The binder covered a largely polar, arginine-rich surface of a GIY-YIG nuclease family protein from Lactococcus, with one helical patch offering room for hydrophobic packing. All structures and outcomes here were computed, not measured.

Target: MTNYEIIQNRMATLSSLLDMLSSKTFTKFNGLKPVMLPDKMRGVYVIYDIKSDPSDPKILYVGRTNNLRSRIYNNHLMGNESTARLKKHLTISPAYLTISDMALAKKFLIEKCAFKFISFPNAPRNAALAEFGLTSILQPEFLDLKPNEI

Starting minibinder: MERILEMMEEMSAYYRKKHNEAKKESEAKRQMLEEGERLEKIIKEGKEFLKKNPDPFSDEYLEKEDELEDIYDESQEKLEELEEIIEEEDRQ

Backbone model:
Amino acid sequence: MTNYEIIQNRMATLSSLLDMLSSKTFTKFNGLKPVMLPDKMRGVYVIYDIKSDPSDPKILYVGRTNNLRSRIYNNHLMGNESTARLKKHLTISPAYLTISDMALAKKFLIEKCAFKFISFPNAPRNAALAEFGLTSILQPEFLDLKPNEI
Amino acid sequence: MERILEMMEEMSAYYRKKHNEAKKESEAKRQMLEEGERLEKIIKEGKEFLKKNPDPFSDEYLEKEDELEDIYDESQEKLEELEEIIEEEDRQ
């Protein structure tokens, strides 16, 4: 297999991941219960603003976790300043001046936002590669890039 | 891994804050301090691991990251339990 063919296969894999996300139904934060998320399940997830422009959902955040229920429900939705990364980003963003505290950030998630995820059972390397690939293409508004991530 | 270490730092600081706010000496207050100190040690070890510039796609890195995420999830559950106990104790 040539280098060109290898690269084309990688692009096809990433395209397949994007098709999977596109085909999934949004899960709203409004009315979210923990049982709606798989426990102890590794995955990559994407959080969207689906209400500000319903014809063009805005991609806010891409994340990876070894426990989708814990990260999305316990942390992102129910978490405080120390556990809810996206809510914290919203409270300090100059693009979201009206979201001045964690309670308003939670209200924003509930009223405006939804998410999708892809499960990667027993596939930690594939989940990591998917997160980086999807992040590069989706270009979410909020990034958790680390200075020493190499 | 940097993300989970930052989250652990924030949670450790929160443990210390709640320990300092608890009004009554109790086993729950003591456990708040103990868990915060345990997290500080784990965070230090994680940062030393990162100083070696490990490959973020290696099995070693990903296994360490999973370990930290598991510890974080367990410690968050303990924090919620201890907070309830301390709030009830402070009301009495």
């Amino acid at each position: 297999m040539t280098n060109y063919e290898i690269i084309q296969n990688r692009m096809a894999t990433l395209s397949s991941l994007l098709d999977m996300l596109s085909s999934k139904t949004f899960t709203k934060f409004n009315g979210l219960k923990p049982v709606m998320l798989p426990d102890k399940m590794r995955g990559v997830y994407v959080i969207y603003d689906i209400k500000s422009d319903p014809s063009d959902p805005k991609i806010l955040y891409v994340g990876r976790t070894n426990n989708l229920r814990s990260r999305i429900y316990n942390n992102h939705l129910m978490g405080n300043e120390s556990t809810a990364r996206l809510k914290k980003h919203l409270t300090i963003s100059p693009a979201y001046l009206t979201i001045s505290d964690m309670a308003l950030a939670k209200k924003f998630l509930i009223e405006k936002c939804a998410f999708k995820f892809i499960s990667f059972p027993n596939a930690p390397r594939n989940a990591a590669l998917a997160e980086f690939g999807l992040t590069s293409i989706l270009q979410p508004e909020f990034l958790d890039l680390k200075p020493n991530e190499i | 891994m940097e993300r989970i270490l930052e989250m652990m730092e924030e949670m450790s600081a929160y443990y210390r804050k709640k320990h300092n706010e608890a009004k009554k000496e109790s086993e729950a207050k003591r456990q708040m301090l103990e868990e915060g100190e345990r997290l500080e040690k784990i965070i230090k070890e994680g940062k030393e691991f990162l100083k070696k510039n490990p490959d973020p796609f290696s099995d070693e890195y990903l296994e360490k990251e999973d370990e930290l995420e598991d510890i974080y999830d367990e410690s968050q559950e303990k924090l919620e339990e201890l907070e309830e106990i301390i709030e009830e104790e402070d009301r009495q």

The first design combined P56Y and F57T in a binder loop. Pro56 had no steady partner, while Phe57 hydrogen-bonded to the backbone of target Arg125 and lay against Ala128, Leu129 and Phe132. My read was a large predicted loss in affinity. No reliable pose emerged, perhaps because the ring's packing or the proline's rigidity was missing.

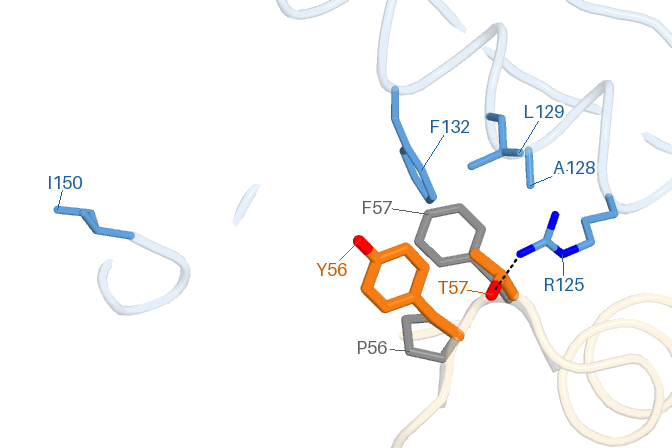
F57T and P56Y near target Arg125, Leu129 and Phe132, with old side chains gray, new ones orange and target residues blue. Each close-up shows one of several predicted models, with close polar atoms joined by dashes; the text counts only contacts that most of the models share.

E2L and D70E replaced side chains that had packed against target Lys146 and hydrogen-bonded to target Asn66, respectively. This variant was predicted to bind more strongly, and both mutations were kept. Neither new residue made much contact, so the cause was unclear, although binder Lys17 gained a salt bridge to target Glu81.

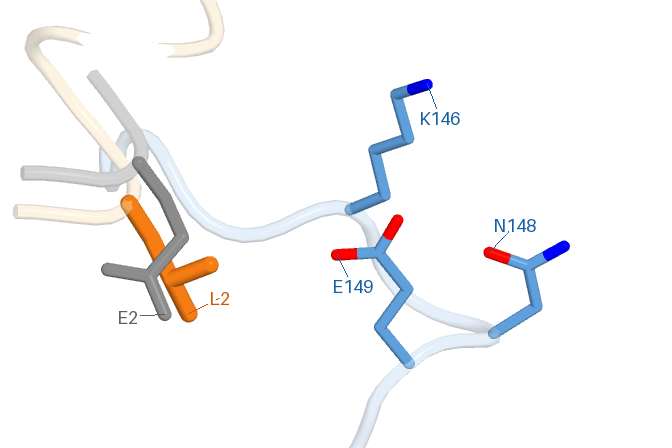
E2L near target Lys146 and Glu149.

Next came L62F and E77V in the third helix, where Leu62 rested on target Pro124 and Arg125 and Glu77 had no steady partner. Relative to the best design so far, the pair was predicted to strongly disfavor complex formation. Phe62 extended to target Ala128 and Phe132 and Val77 grazed Thr83, but the binder sat differently, obscuring either mutation's role.

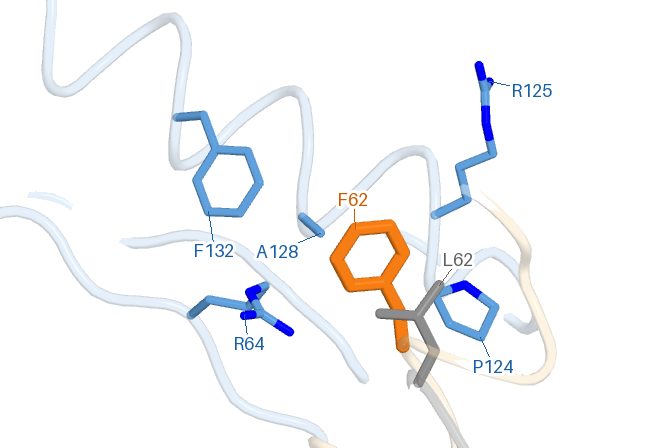
L62F beside target Pro124, Arg125, Ala128 and Phe132.

Y72N and Q76L altered residues that hydrogen-bonded to target Asn75, with Gln76 also lying against Thr83. Taken together, they appeared binding-neutral in the prediction and were not kept. Leu76 still packed against target Thr83 and Asn72 brushed it, suggesting that those hydrogen bonds were dispensable.

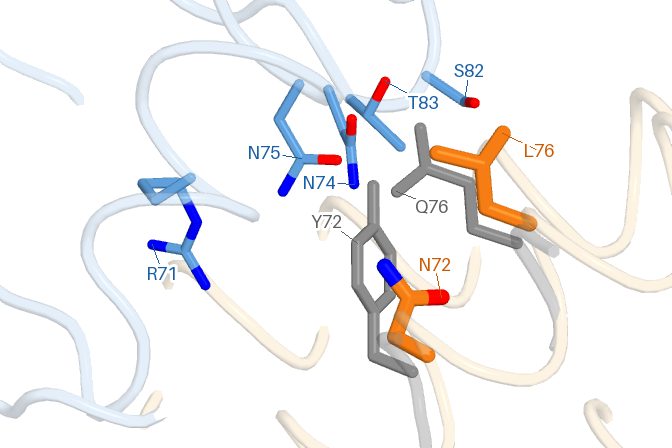
Q76L and Y72N near target Asn75 and Thr83.

E6S, E10D, D73N and Q76S followed. Both glutamates had paired with target Arg85, Glu6 lying close to the target's like-charged Glu149; Asp73 had paired with target Arg71, and Gln76 had bonded to Asn75. With these applied, predicted binding was enhanced, and all were carried forward. Ser6 and Asp10 still engaged target Arg85, Ser76 held Asn75, and Asn73 hydrogen-bonded to Asn66, Ser70 and Arg71. Relieved repulsion may have helped, as may an amide that both donates and accepts hydrogen bonds.

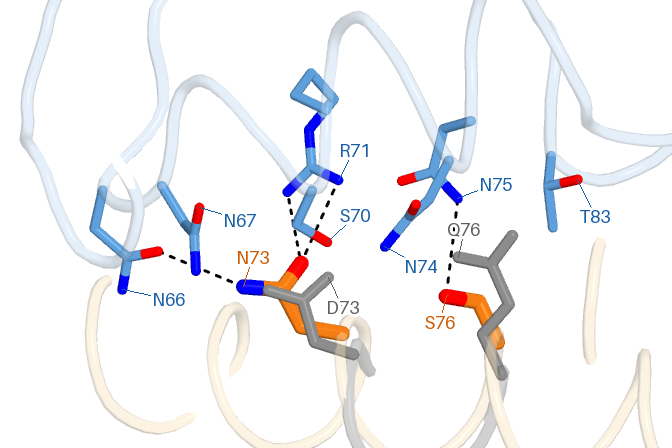
D73N and Q76S among target Asn66, Ser70, Arg71 and Asn75.

D10S, E69N and E77L removed acidic side chains. Asp10 had paired with target Arg85, Glu69 had gripped Thr65, Asn66 and Arg71, and Glu77 had skimmed Asn74. I read this as a steep fall in predicted affinity. The model could not place the binder confidently, plausibly because so much negative charge was withdrawn from a basic surface at once.

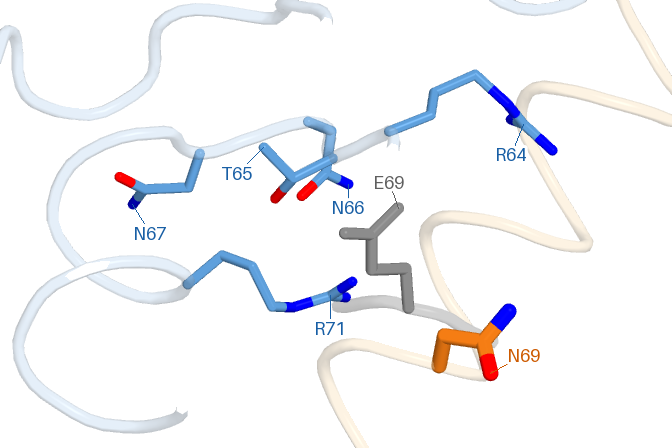
E69N beside target Thr65, Asn66 and Arg71.

The next design made R3K, L62F and E80N. Arg3 had bridged target Glu131 and Asp144 and bonded to the Val62 backbone; binder Leu62 still lay on target Pro124 and Arg125, and Glu80 was free. The variant was predicted to bind more tightly and became the best design so far. Lys3 kept the salt bridges, Phe62 added target Ala128, and binder Asn80 hydrogen-bonded to the backbone of target Asn74. Since L62F had also appeared in the poorly ranked design with E77V, its effect may have depended on context.

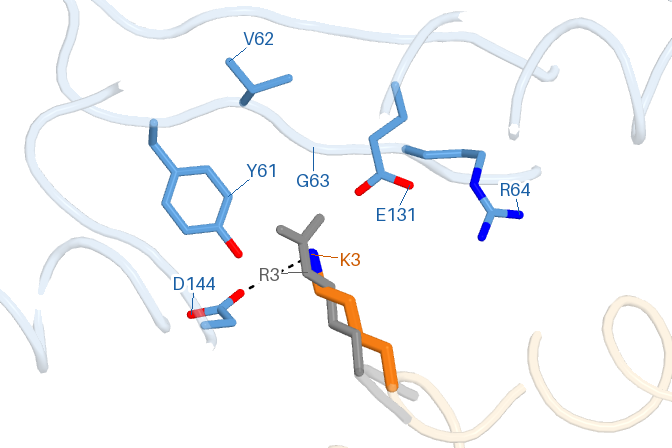
R3K beside target Val62, Glu131 and Asp144.

Y14L, F57M, E65D and E70R came together. Tyr14 had covered target Asn80, Glu81 and Ser82, Phe57 had covered Arg125 and Leu129, Glu65 had paired with Arg64, and Glu70 had brushed Asn66. Against the best design so far, the set seemed to disfavor the modelled complex heavily. Asp65 kept its salt bridge, but Leu14 lost target Glu81 and Met57 lost Leu129. Reduced aromatic packing may have hurt, as may adding Arg70 near a basic surface.

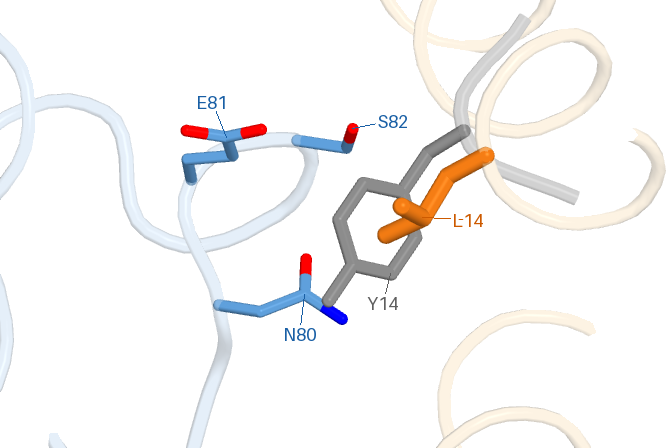
Y14L against target Asn80, Glu81 and Ser82.

Y14Q and N73S changed that same tyrosine and the asparagine bonded to target Asn66, Ser70 and Arg71. As a pair, they appeared to disfavor predicted binding sharply. Gln14 missed target Glu81, and Ser73 held only Ser70, probably being too short to span the network.

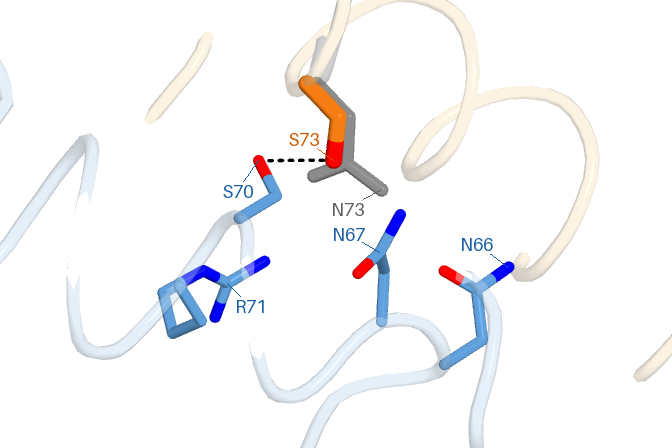
N73S near target Asn66, Ser70 and Arg71.

In K3W, E9H, K17Y and E77Q, Lys3 had bridged target Glu131 and Asp144 and Lys17 had bridged Glu81, while the binder's glutamates touched little or nothing. With these applied, predicted binding was maintained, and the best design so far stood. The lysines' salt bridges vanished and Trp3 only grazed target Arg64 and Arg71, so those charge pairs may have contributed little.

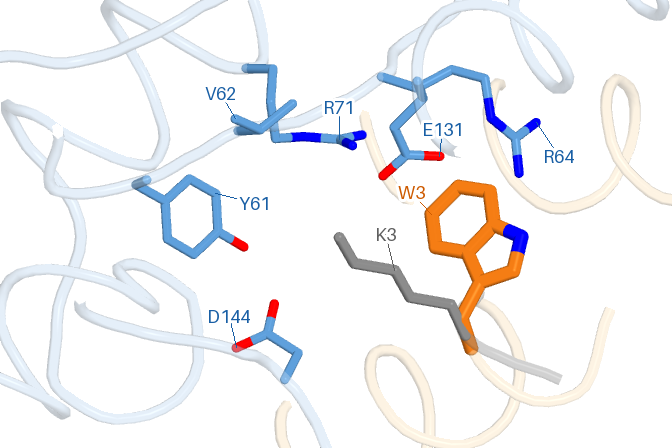
K3W near target Arg64, Arg71, Glu131 and Asp144.

F57Y, E69W and E70D revisited Phe57 on target Arg125 and Leu129, Glu69 on Thr65, Asn66 and Arg71, and Glu70 at the edge of Asn66. My read was no real difference in predicted affinity, and none was kept. Tyr57 stayed on target Arg125, Asp70 bonded to Asn66, and Trp69 spread across Arg64, Thr65, Asn66 and Arg71. Its broad ring may have compensated for the lost polar bonds.

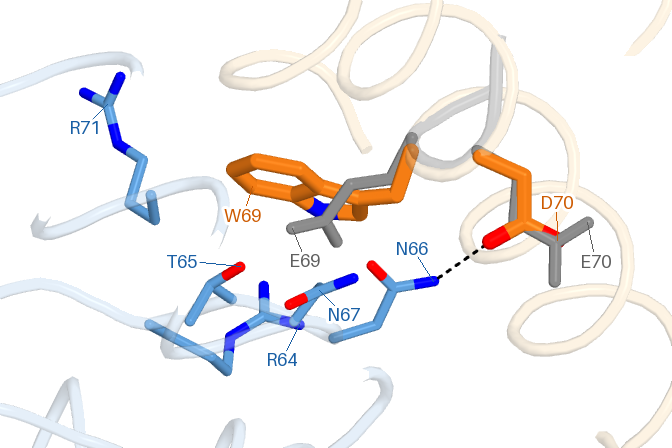
E69W and E70D beside target Arg64, Thr65, Asn66 and Arg71.

D10E, A13S and S76E involved Asp10, paired with target Arg85, the unengaged Ala13, and Ser76, bonded to target Asn75. This variant was predicted to bind less strongly. Glu10 kept its partner and Glu76 added target Thr83, but binder Asn73 lost target Asn66 and binder Lys3 lost Glu131. The longer side chains may have nudged the helices out of position.

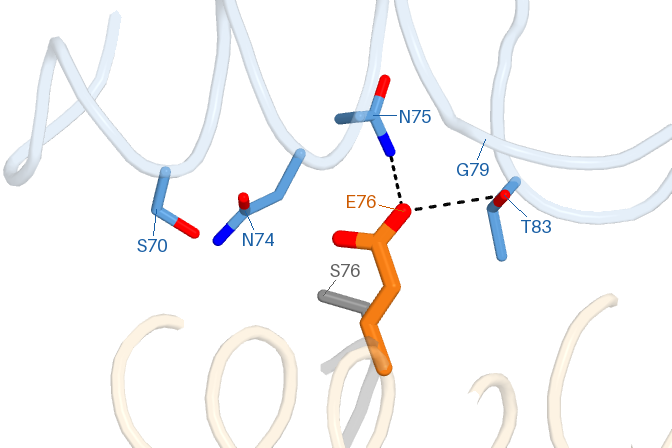
S76E near target Asn75 and Thr83.

Next were K17G, K47P, F57L and F62S. Lys17 had paired with target Glu81, Lys47 had skimmed Glu149, and the phenylalanines had covered the patch from Pro124 to Leu129. Compared with the best design so far, these were predicted to disfavor complex formation. Leu57 retained only target Arg125, and Ser62 scarcely reached Pro124. Lost packing was a likely cause, though glycine and proline can also destabilize helices.

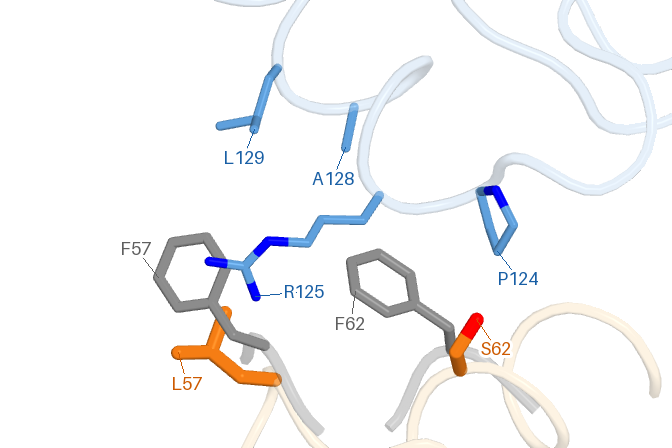
F62S and F57L over target Pro124, Arg125, Ala128 and Leu129.

K17R, F62Q, N73F and E77A replaced Lys17 at target Glu81, Phe62 on the hydrophobic patch, Asn73 in its hydrogen-bond network and Glu77 near target Asn74. Collectively, they appeared to disfavor binding in the model. Arg17 kept the salt bridge, but Gln62 packed only against target Pro124, and Phe73 lay on Asn67, Ser70, Arg71 and Asn75 without hydrogen bonds. Both sites arguably received the opposite of the chemistry they preferred.

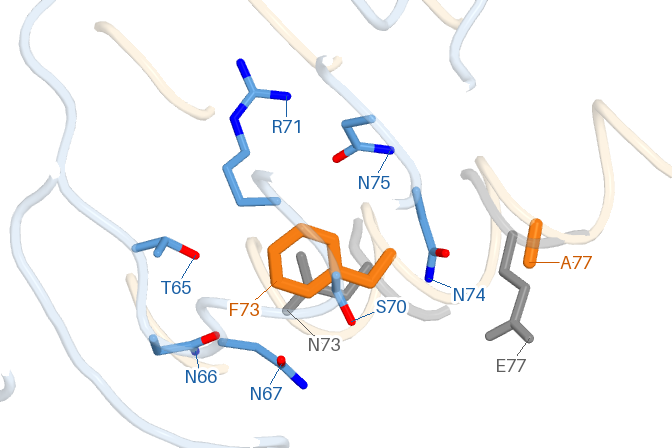
N73F and E77A near target Ser70, Arg71, Asn74 and Asn75.

L2I, E69I and Y72F altered Leu2 on target Ile150, Glu69 on Thr65, Asn66 and Arg71, and Tyr72 on Arg71. With these applied, computed binding was much reduced. Ile2 lost contact, Phe72 moved to target Thr83, and Ile69 met only Asn66, while binder Asn73 lost its bonds to target Ser70 and Arg71. Isoleucine probably offered neither glutamate's polar bonds nor tryptophan's breadth.

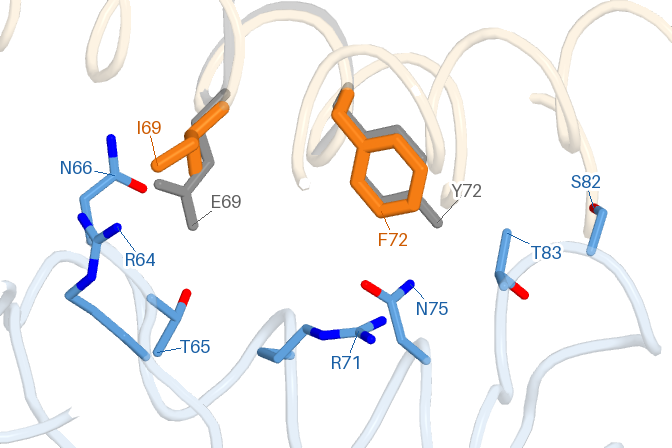
E69I and Y72F near target Asn66, Arg71 and Thr83.

M11A, K17R, D66A and Y72L changed Met11 on target Thr83, Lys17 at Glu81, Asp66 at Arg42 and Asn66, and Tyr72 on Arg71. I read this as a loss in predicted affinity. Arg17 held its partner, but the smaller replacements made only glancing contacts, and binder Asn73 lost target Asn66 and Ser70. Thinner packing and the missing salt bridge to target Arg42 may both have mattered.

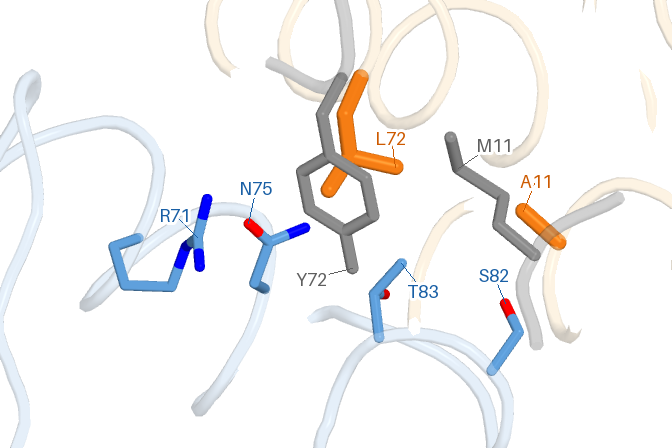
Y72L and M11A near target Arg71, Ser82 and Thr83.

The best design overall was the one that added R3K, L62F and E80N to the earlier E2L, D70E, E6S, E10D, D73N and Q76S. It had a confidently modelled interface and was predicted to bind far better than the start.

Final minibinder: MLKILSMMEDMSAYYRKKHNEAKKESEAKRQMLEEGERLEKIIKEGKEFLKKNPDPFSDEYFEKEDELEEIYNESSEKLNELEEIIEEEDRQ

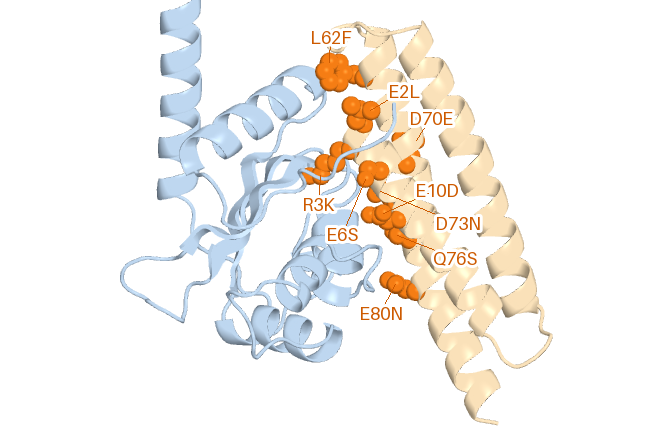
The final complex, with the target pale blue, the binder pale orange and side chains that differ from the start as orange spheres.

Although no mutation was tested alone, the predictions favored aromatic rings at binder positions 57 and 62, over target Pro124, Arg125, Ala128 and Leu129, and at position 14, over target Asn80 to Ser82. They favored acidic side chains at binder positions 10, 65, 66 and 69, facing target Arg85, Arg64, Arg42 and Arg71, respectively, with tryptophan tolerated at 69. At the polar center, they preferred asparagine at binder position 73, linking target Asn66, Ser70 and Arg71, with a small serine at 76. The salt bridges from binder Lys3 and Lys17 looked expendable. The changes to avoid, judging by the predictions, were shrinking the aromatics at 14, 57 and 62, stripping several acids at once, and breaking the hydrogen bonds around binder Asn73.